A phenylalanine near the N terminus of the target, a DUF4410 domain-containing protein from Maricaulis, lies against several strands of a 64-residue minibinder. The binder pairs with the strand carrying that ring, and also meets a second target strand and a charged helix.

Target sequence: MLRLMTKTFSLAAAAALSLSAGAALAAEPVSIAPIQIGDALAARADEIGEREFDRLKEILRSDLERELAGHLGENGSVLHVTIIDADPNRPTMAALAARPGLSMESFGIGGASLAAELVSSSGATLQTYSYAWRSHTISNAAYASTWSDARRTFNRFAAEIGDSIDTGIADGS

Starting binder: DDDYDGFIRSPYPITLGDVEVEVDEDKGIVYIYVSDKLPPGTKFTVRVRNKDNKVVAEIDVEVQ

The predicted pose of the binder on its target:
Amino acid sequence: MLRLMTKTFSLAAAAALSLSAGAALAAEPVSIAPIQIGDALAARADEIGEREFDRLKEILRSDLERELAGHLGENGSVLHVTIIDADPNRPTMAALAARPGLSMESFGIGGASLAAELVSSSGATLQTYSYAWRSHTISNAAYASTWSDARRTFNRFAAEIGDSIDTGIADGS
Amino acid sequence: DDDYDGFIRSPYPITLGDVEVEVDEDKGIVYIYVSDKLPPGTKFTVRVRNKDNKVVAEIDVEVQ
Repeated sequence: MLRLMTKTFSLAAAAALSLSAGAALAAEPVSIAPIQIGDALAARADEIGEREFDRLKEILRSDLERELAGHLGENGSVLHVTIIDADPNRPTMAALAARPGLSMESFGIGGASLAAELVSSSGATLQTYSYAWRSHTISNAAYASTWSDARRTFNRFAAEIGDSIDTGIADGS
Repeated sequence: DDDYDGFIRSPYPITLGDVEVEVDEDKGIVYIYVSDKLPPGTKFTVRVRNKDNKVVAEIDVEVQ
């Protein structure tokens, strides 16, 4: 069962937010482990196609590498990333091959669900991250490529992790 | 697309279904739904970002 909490925020005050940093954590380099496909997305292999999973991993890894560029290196912490699920805006080639009535002009709401865990060189969990987003308007989907909404989700998630590591891990255990 | 989104950070392993976040940017309210599976004392942070990926709020949560 989920319990509801509500919190208010002020747009003007948020620019002054300060995060405490785990200085020791910010000192070691970060490597990105091979990105994993979560069980929910893997179960959709027939619909989506294995090639698309590779493409999604490449896109997300590229976003992470860009956001972590100043921190990347070996023999430090490891970032474990999972694409839990993803929804295309348009049919994949696998979907088109499997469903005769489907066309490239079909479209829908897309997005992704993502999780990551940063693990220190000693094996301790330093931070976990999660983010899920789906578009709320179908009208934008008409102009989208296959993974437009998922790429937006990936981009924003990578930025969040980059901020965490840039400032050190604010809420280490 | 002018969405404000909530991002979850925790030093504790939290699965996506254990915490759900909705942001009402018009009212300046964050709705945080927490699973009964999370042990009391579990801490996490919700970070709210605007459409430009700038953090506009940071909310520390401790499960009761």

Every structure and outcome here is computed, with no affinity measured. Each step makes replacements in the binder and is compared with the baseline, the best design up to that point.

What do Pro11Ser and Tyr31Lys do together? Pro11, in a loop, rests on target Gly172, and Tyr31, in strand 3, covers target Leu4 and Thr6.

Result: The design ranks lower. It has no reliable modelled placement, so its contacts cannot be read. A looser loop or the loss of aromatic cover could be responsible.

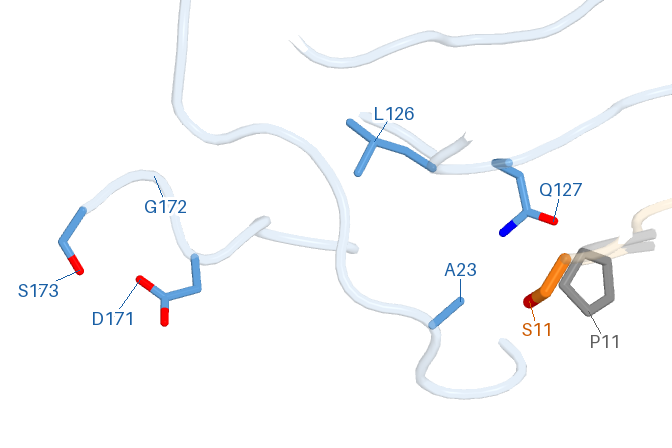
Pro11Ser near target Leu126, Gln127 and Gly172, with the old side chain gray, the new one orange and target residues blue. The close-ups each come from a single predicted structure, whose polar contacts are dashed; some don't hold up in repeat predictions, and the text doesn't count them.

How does Ile29Glu fare alone? Ile29, in strand 3, only grazes the target from Thr6 to Phe9.

Result: The predicted effect is negative, and the binder's position becomes uncertain. Isoleucine favors strands more than glutamate does, but the slight original contacts do not explain the drop.

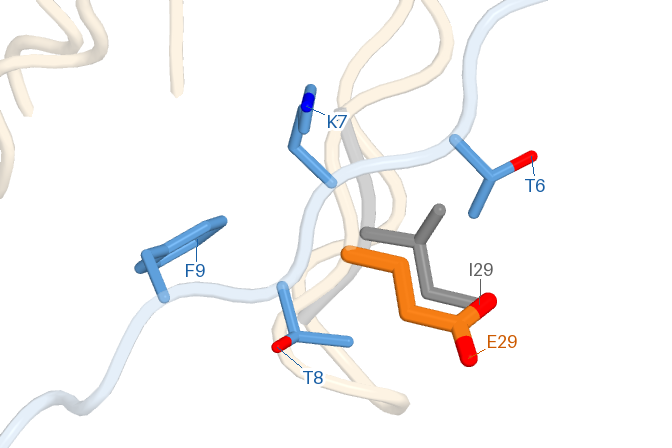
Ile29Glu beside target Thr6, Lys7, Thr8 and Phe9.

What follows from Leu16Tyr, Glu20Asp and Val34Tyr? Loop residue Leu16 sits on target Ile84, Ser113, Ser130 and Ala132. Glu20, in strand 2, touches target Leu2. Val34, in strand 3, pairs its backbone with target Arg3 and touches Met5.

Result: This design ranks far higher and becomes the baseline. Tyr16 trades target Ala132 for Ala115 and hydrogen-bonds to Ser113. Tyr34 adds side-chain contact with target Arg3, while Asp20 has no lasting contact. Binder Asp36 also settles against target Arg3, and binder Val48 against Phe9. The tyrosines probably cover more surface, though this step cannot divide the credit.

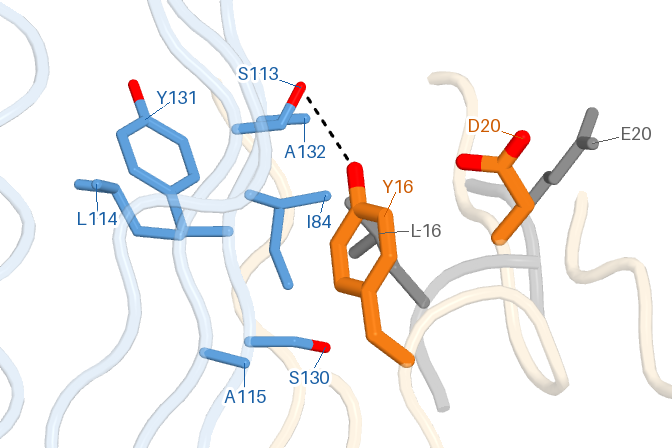
Leu16Tyr and Glu20Asp, with target residues including Ile84, Ser113, Ala115 and Ser130.

What happens with Tyr34Val and Asn53Asp? Tyr34 lies on target Arg3 and Met5, and loop residue Asn53 touches target Arg156.

Result: The pair underperforms badly in silico. Val34 keeps its backbone bond but leaves the side chain of target Arg3. Asp53 forms no lasting contact, despite a charge complementary to arginine. Binder Asp36, Arg47 and Val48 also lose packing. The missing ring may matter, but either replacement could contribute.

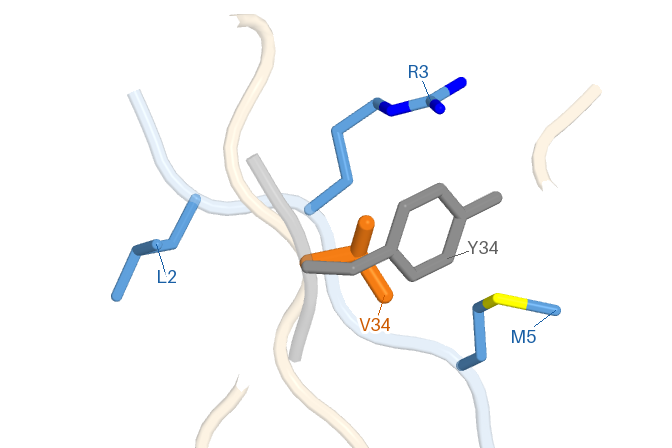
Tyr34Val beside target Leu2, Arg3 and Met5.

What comes of combining Pro11Ser with Tyr16Leu? Pro11 now skims target Thr125 to Gln127. Tyr16 covers target Ile84, Ser113, Ala115 and Ser130, with a hydrogen bond to Ser113.

Result: The design ranks far lower and has no dependable pose. Leucine cannot make the side-chain hydrogen bond, and serine may loosen the same loop.

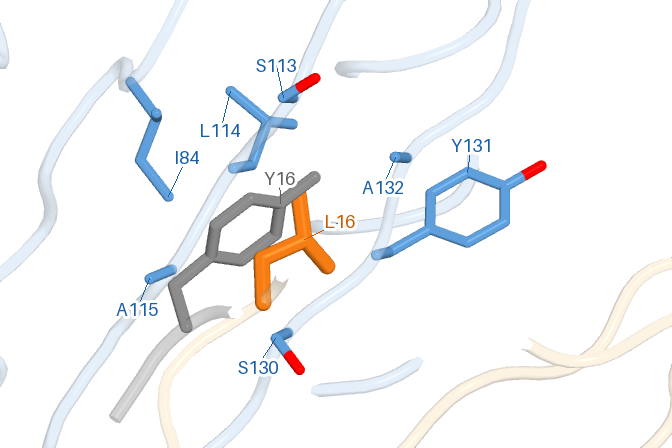
Tyr16Leu among target Ile84, Ser113, Ala115 and Ser130.

How do Arg9Lys, Arg49Ala and Val61Ile play out? Arg9, in strand 1, touches target Tyr129 and Ser164 and forms a salt bridge with Glu160. Arg49, in strand 4, bridges to target Glu160 and Asp163. Val61, in strand 5, touches target Met5.

Result: The predicted effect is strongly negative, leaving the complex poorly defined. Alanine removes a charge facing the acidic helix, and lysine offers fewer hydrogen bonds than arginine. These are plausible causes, although Ile61 cannot be excluded.

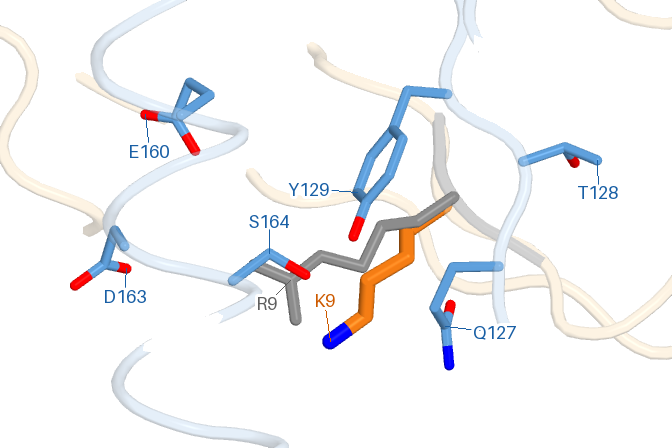
Arg9Lys near target Tyr129, Glu160, Asp163 and Ser164.

What about Asp5Phe with Ile29Glu? Asp5, in strand 1, touches and hydrogen-bonds to target Tyr131 and forms a salt bridge with Arg156. Ile29 still only brushes the target's N-terminal strand.

Result: The pair outperforms the baseline in silico, and both replacements are carried forward. Phe5 nestles against target Tyr131, Trp133 and Arg156, and Glu29 touches target Thr6. Binder Asn50 loses its backbone bond to target Arg156. Aromatic packing may outweigh the lost polar contacts. Glu29 alone did not help the starting design, which points toward Phe5, but the background has since changed.

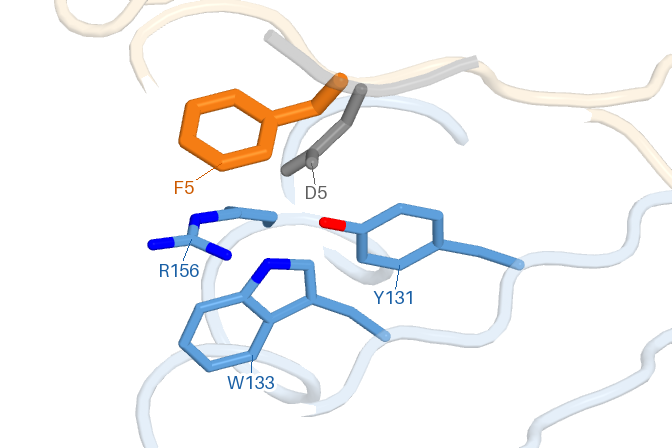
Asp5Phe beside target Tyr131, Trp133 and Arg156.

What does Tyr16Leu do by itself? Tyr16 rests on target Ile84, Ala115 and Ser130 and hydrogen-bonds to Ser113.

Result: The design ranks far lower. Leu16 retains only target Ser130. This isolates position 16, and suggests that a patch of small polar and nonpolar side chains suits a broad ring tipped with a hydroxyl.

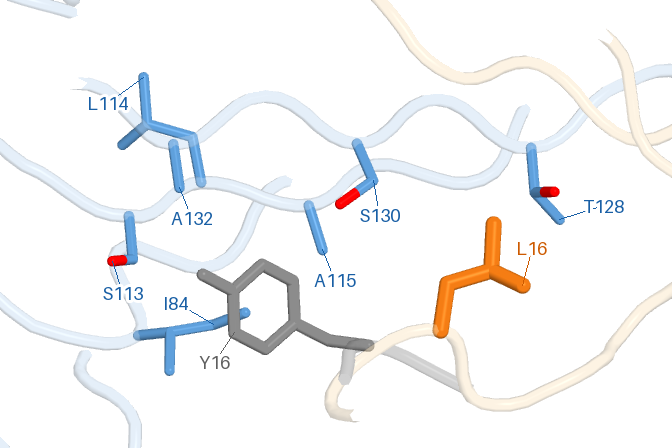
Tyr16Leu with target Ile84, Ser113, Ala115 and Ser130.

How does strand 3 respond to Glu29Lys and Tyr33Lys? Glu29 touches target Thr6, and Tyr33 spans target Leu2 and Leu4.

Result: The variant underperforms in silico. Lys29 moves to target Thr8, and Lys33 keeps only Leu4. Binder Gly28 and Val30 lose their backbone bonds to target Phe9 and Lys7, and binder Ile59 takes up contact with Phe9 as Val23 loses it. The strand pairing appears to fray, perhaps because lysines suit this positively charged target segment poorly.

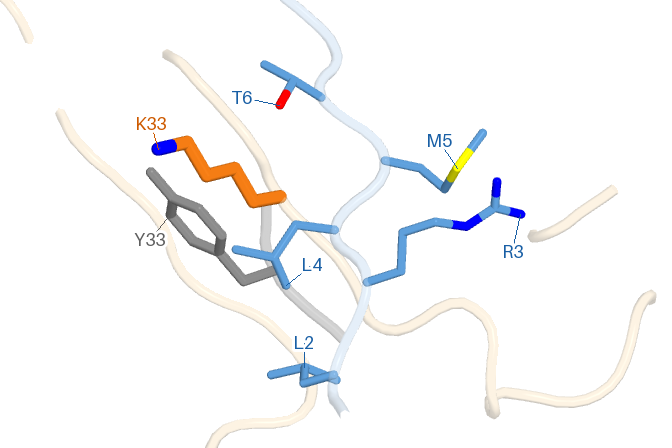
Tyr33Lys along the target strand from Leu2 to Thr6.

What is the effect of Tyr16Arg? The baseline tyrosine lies across target Ile84, Ala115 and Ser130, bonded to Ser113.

Result: The predicted effect is large and negative. Arg16 reaches target Ile84 and hydrogen-bonds to Ser130, but loses Ser113 and Ala115. Binder Arg49 also loses packing against target Glu160. Together with the leucine result, this suggests that neither hydrophobicity nor polar reach alone substitutes for tyrosine.

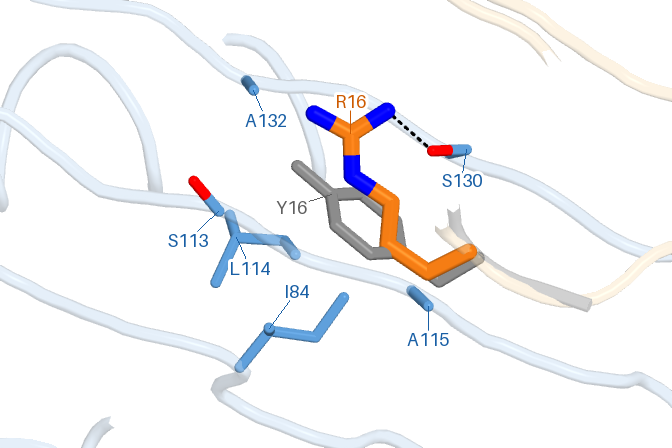
Tyr16Arg among target Ile84, Ser113, Ala115 and Ser130.

Where do Tyr12Ser, Asp20Leu and Arg47Tyr lead? Loop residue Tyr12 bonds through its backbone to target Thr128, and Asp20 grazes target Leu2. Arg47, in strand 4, forms salt bridges with target Glu160 and Asp163.

Result: The design ranks lower. Ser12 keeps the backbone bond, Leu20 stays marginal, and Tyr47 only brushes target Glu160. Binder Arg49 shifts its packing from target Glu160 to Asp163. The lost salt bridges are the likeliest cause, though they are not tested alone.

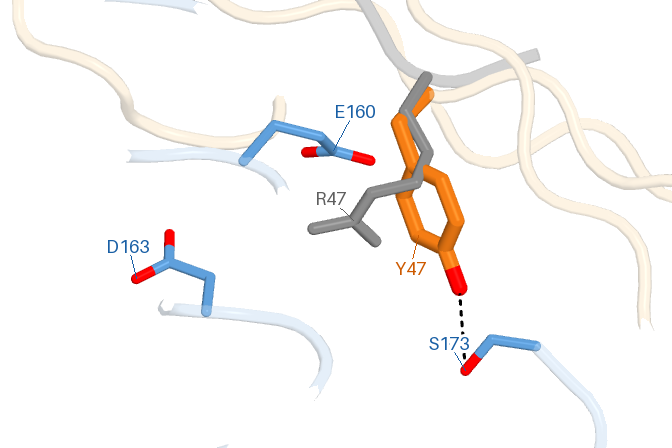
Arg47Tyr near target Glu160, Asp163 and Ser173.

What does Glu29His change? Glu29 leans on target Thr6.

Result: Histidine underperforms glutamate in silico. It touches both Thr6 and Thr8 of the target, while binder Val48 loses target Phe9. Extra local contact does not ensure a higher rank. Since glutamate itself trailed isoleucine in the starting design, this position seems to depend on context.

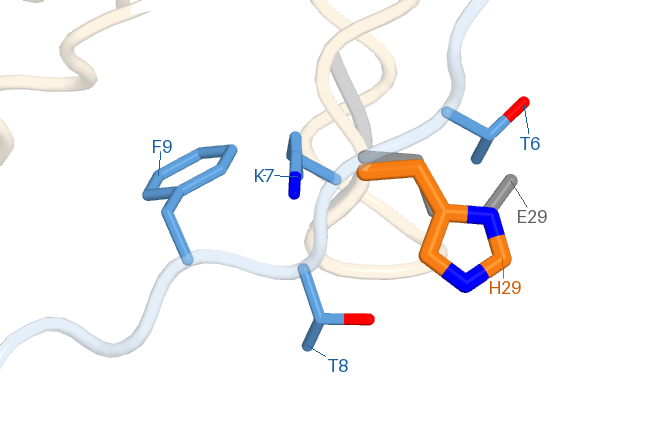
Glu29His beside target Thr6, Lys7, Thr8 and Phe9.

How do Phe5Trp, Tyr31Gln and Tyr33Phe fare together? Phe5 contacts target Tyr131, Trp133 and Arg156. Tyr31 touches target Thr6, and Tyr33 covers target Leu2 and Leu4.

Result: They rank far lower. Trp5 loses target Trp133 and Gln31 only skims the target strand, while Phe33 keeps both leucines. Binder Tyr16 also slips off target Ala115 and Ser130. The larger ring at position 5 may fit poorly, but Gln31 is also a suspect.

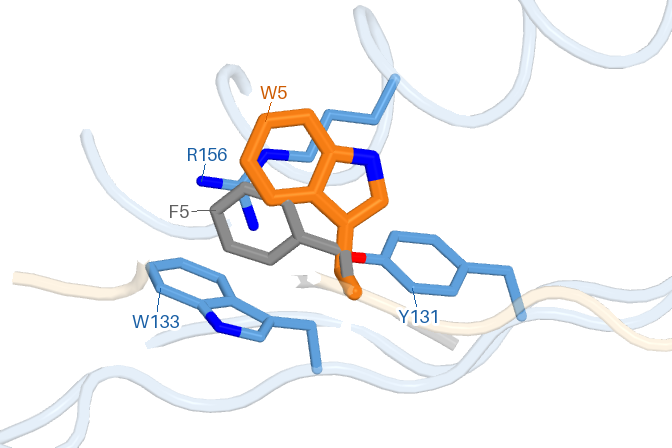
Phe5Trp beside target Tyr131, Trp133 and Arg156.

What happens under Tyr4His, Phe5Tyr and Tyr34Lys? Tyr4, in strand 1, lies against target Phe9 and Leu11. Phe5 meets target Tyr131, Trp133 and Arg156, and Tyr34 pairs with and covers target Arg3.

Result: The predicted effect is sharply negative, and no trustworthy pose emerges. Lys34 could repel target Arg3, and the other replacements bring polarity to largely nonpolar contacts. Their shares cannot be separated.

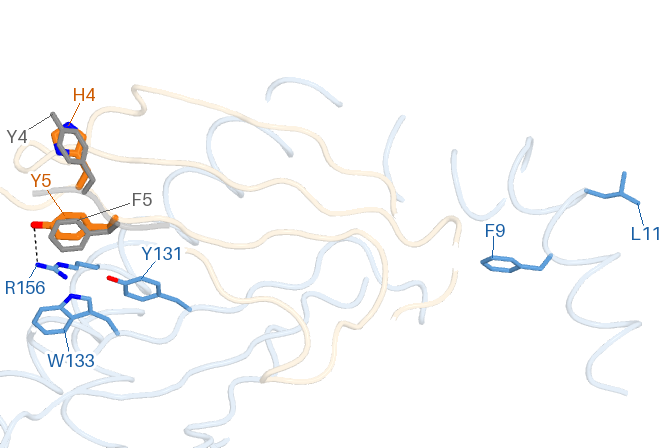
Phe5Tyr and Tyr4His with target Phe9, Leu11, Tyr131, Trp133 and Arg156.

What do Tyr4Trp, Tyr31His and Asp36Glu bring? Tyr4 touches target Phe9 and Leu11, and Tyr31 touches target Thr6. Loop residue Asp36 contacts target Met1 and Arg3, bonding to the Met1 backbone through both its own backbone and its side chain.

Result: The design underperforms by a wide margin in silico. Trp4 and His31 keep the same partners. Glu36 loses only the side-chain hydrogen bond, perhaps through its extra length, and binder Val48 leaves target Phe9. These modest changes do not fully explain the size of the drop.

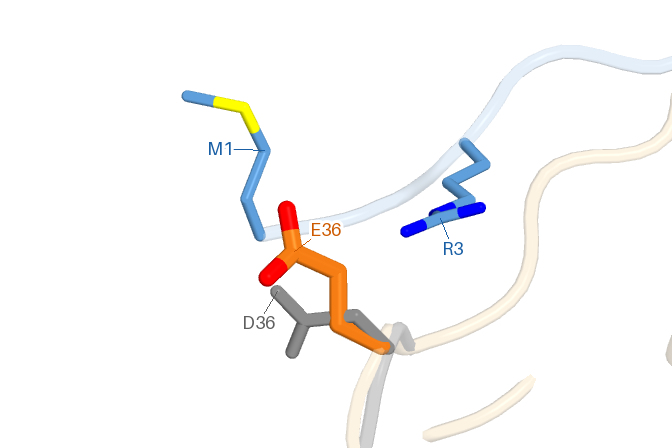
Asp36Glu beside target Met1 and Arg3.

What difference does Gly6Ala make? Gly6, in strand 1, has only glancing contact with target Tyr131.

Result: The design ranks higher and becomes the baseline. Ala6 is just as peripheral, so contacts do not explain the gain. Alanine may stiffen the backbone between binder Phe5 and Phe7, which both lie against the target.

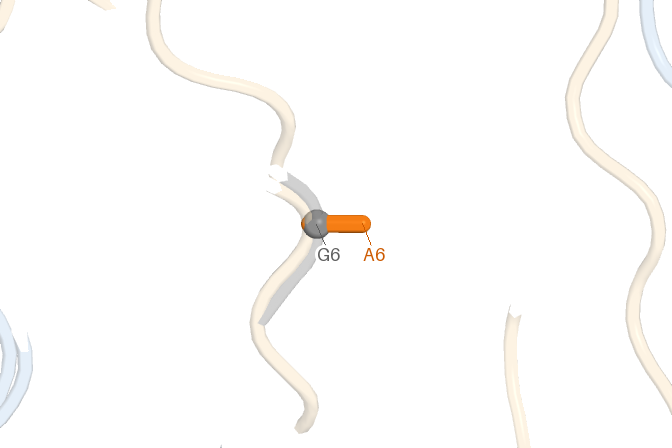
Gly6Ala, with no target residue close enough to be drawn.

How do Asp1Leu and Tyr12Leu compare with the baseline? These loop residues make backbone hydrogen bonds, Asp1 to target Thr137 and Tyr12 to target Thr128.

Result: The predicted effect is strongly negative. Leu1 loses steady hold of the target, while Leu12 keeps its bond. Binder Asp2 gains contacts with target Trp133 and His136. The binder's N terminus appears to rearrange, but that does not clearly account for so large a fall.

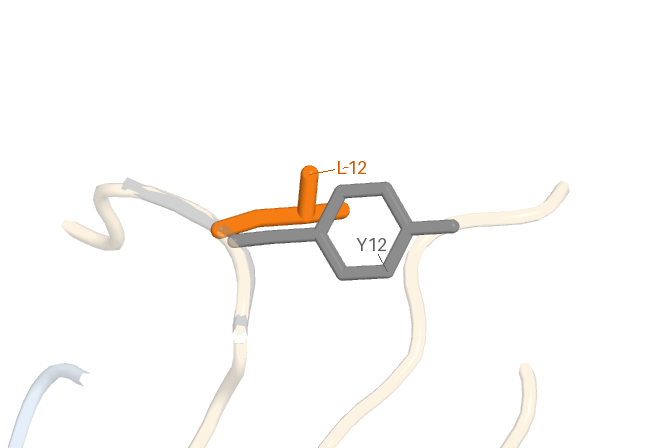
Tyr12Leu, with no target residue near enough to appear.

What is the outcome of Phe5Met and Asp20Leu? Phe5 sits against target Tyr131, Trp133 and Arg156, while Asp20 has no consistent target partner.

Result: The pair ranks far lower. Met5 in the binder loses target Trp133, as tryptophan did, and Leu20 merely grazes target Leu2. Binder Arg9 gains a salt bridge to target Asp163, while binder Arg47 loses packing against Glu160. A flexible chain probably fills the aromatic site less well than phenylalanine, though Leu20 may contribute.

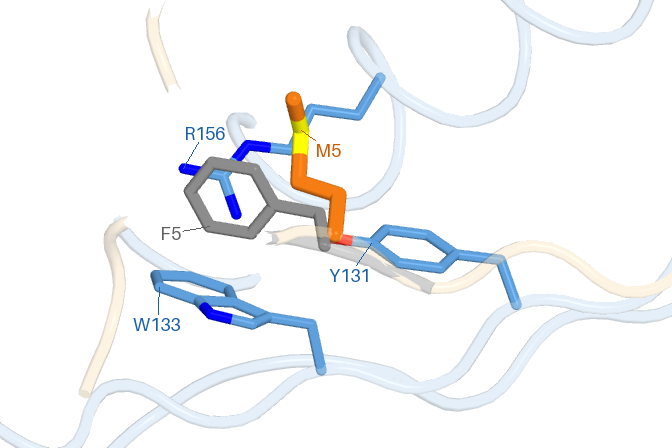
Phe5Met beside target Tyr131, Trp133 and Arg156.

The best design overall carries Asp5Phe, Gly6Ala, Leu16Tyr, Glu20Asp, Ile29Glu and Val34Tyr. It ranks far higher than the start, and its interface is predicted with confidence.

Final binder: DDDYFAFIRSPYPITYGDVDVEVDEDKGEVYIYYSDKLPPGTKFTVRVRNKDNKVVAEIDVEVQ

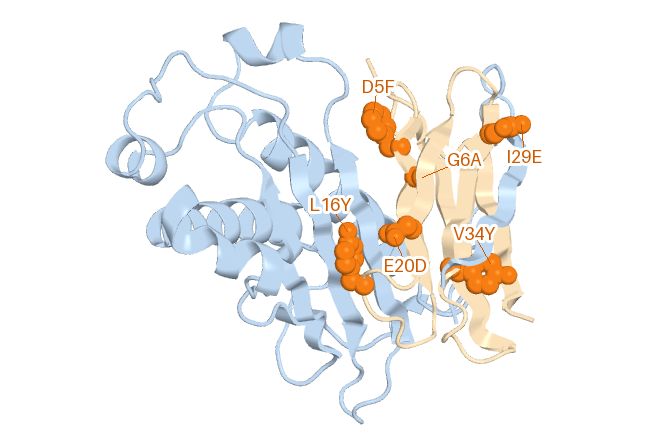
The final complex, with the target pale blue, the binder pale orange and side chains that differ from the start as orange spheres.

What does this target want from a binder? The predictions favor backbone pairing along both target strands: binder residues 28 to 36 with target Met1 to Phe9, and binder Ile8 and Ser10 with target Ser130 and Thr128. Target Phe9 is surrounded by nonpolar binder side chains, including Tyr4, Val23, Val30 and Val48.

The clearest side-chain preference is tyrosine at binder position 16, covering target Ile84 and Ala115 and bonding to Ser113. Leucine and arginine both rank far lower there. Alanine is favored over glycine at binder position 6, and glutamate over histidine at 29.

On evidence from combined replacements, the predictions also favor phenylalanine at binder position 5, against target Tyr131, Trp133 and Arg156, and tyrosines at 31, 33 and 34 along the target's N-terminal strand. They support keeping arginines at 9, 47 and 49 facing the helix that carries target Glu160 and Asp163. They argue against lysines in strand 3, against removing those arginines, and against assuming that a larger or chemically similar side chain will serve equally well.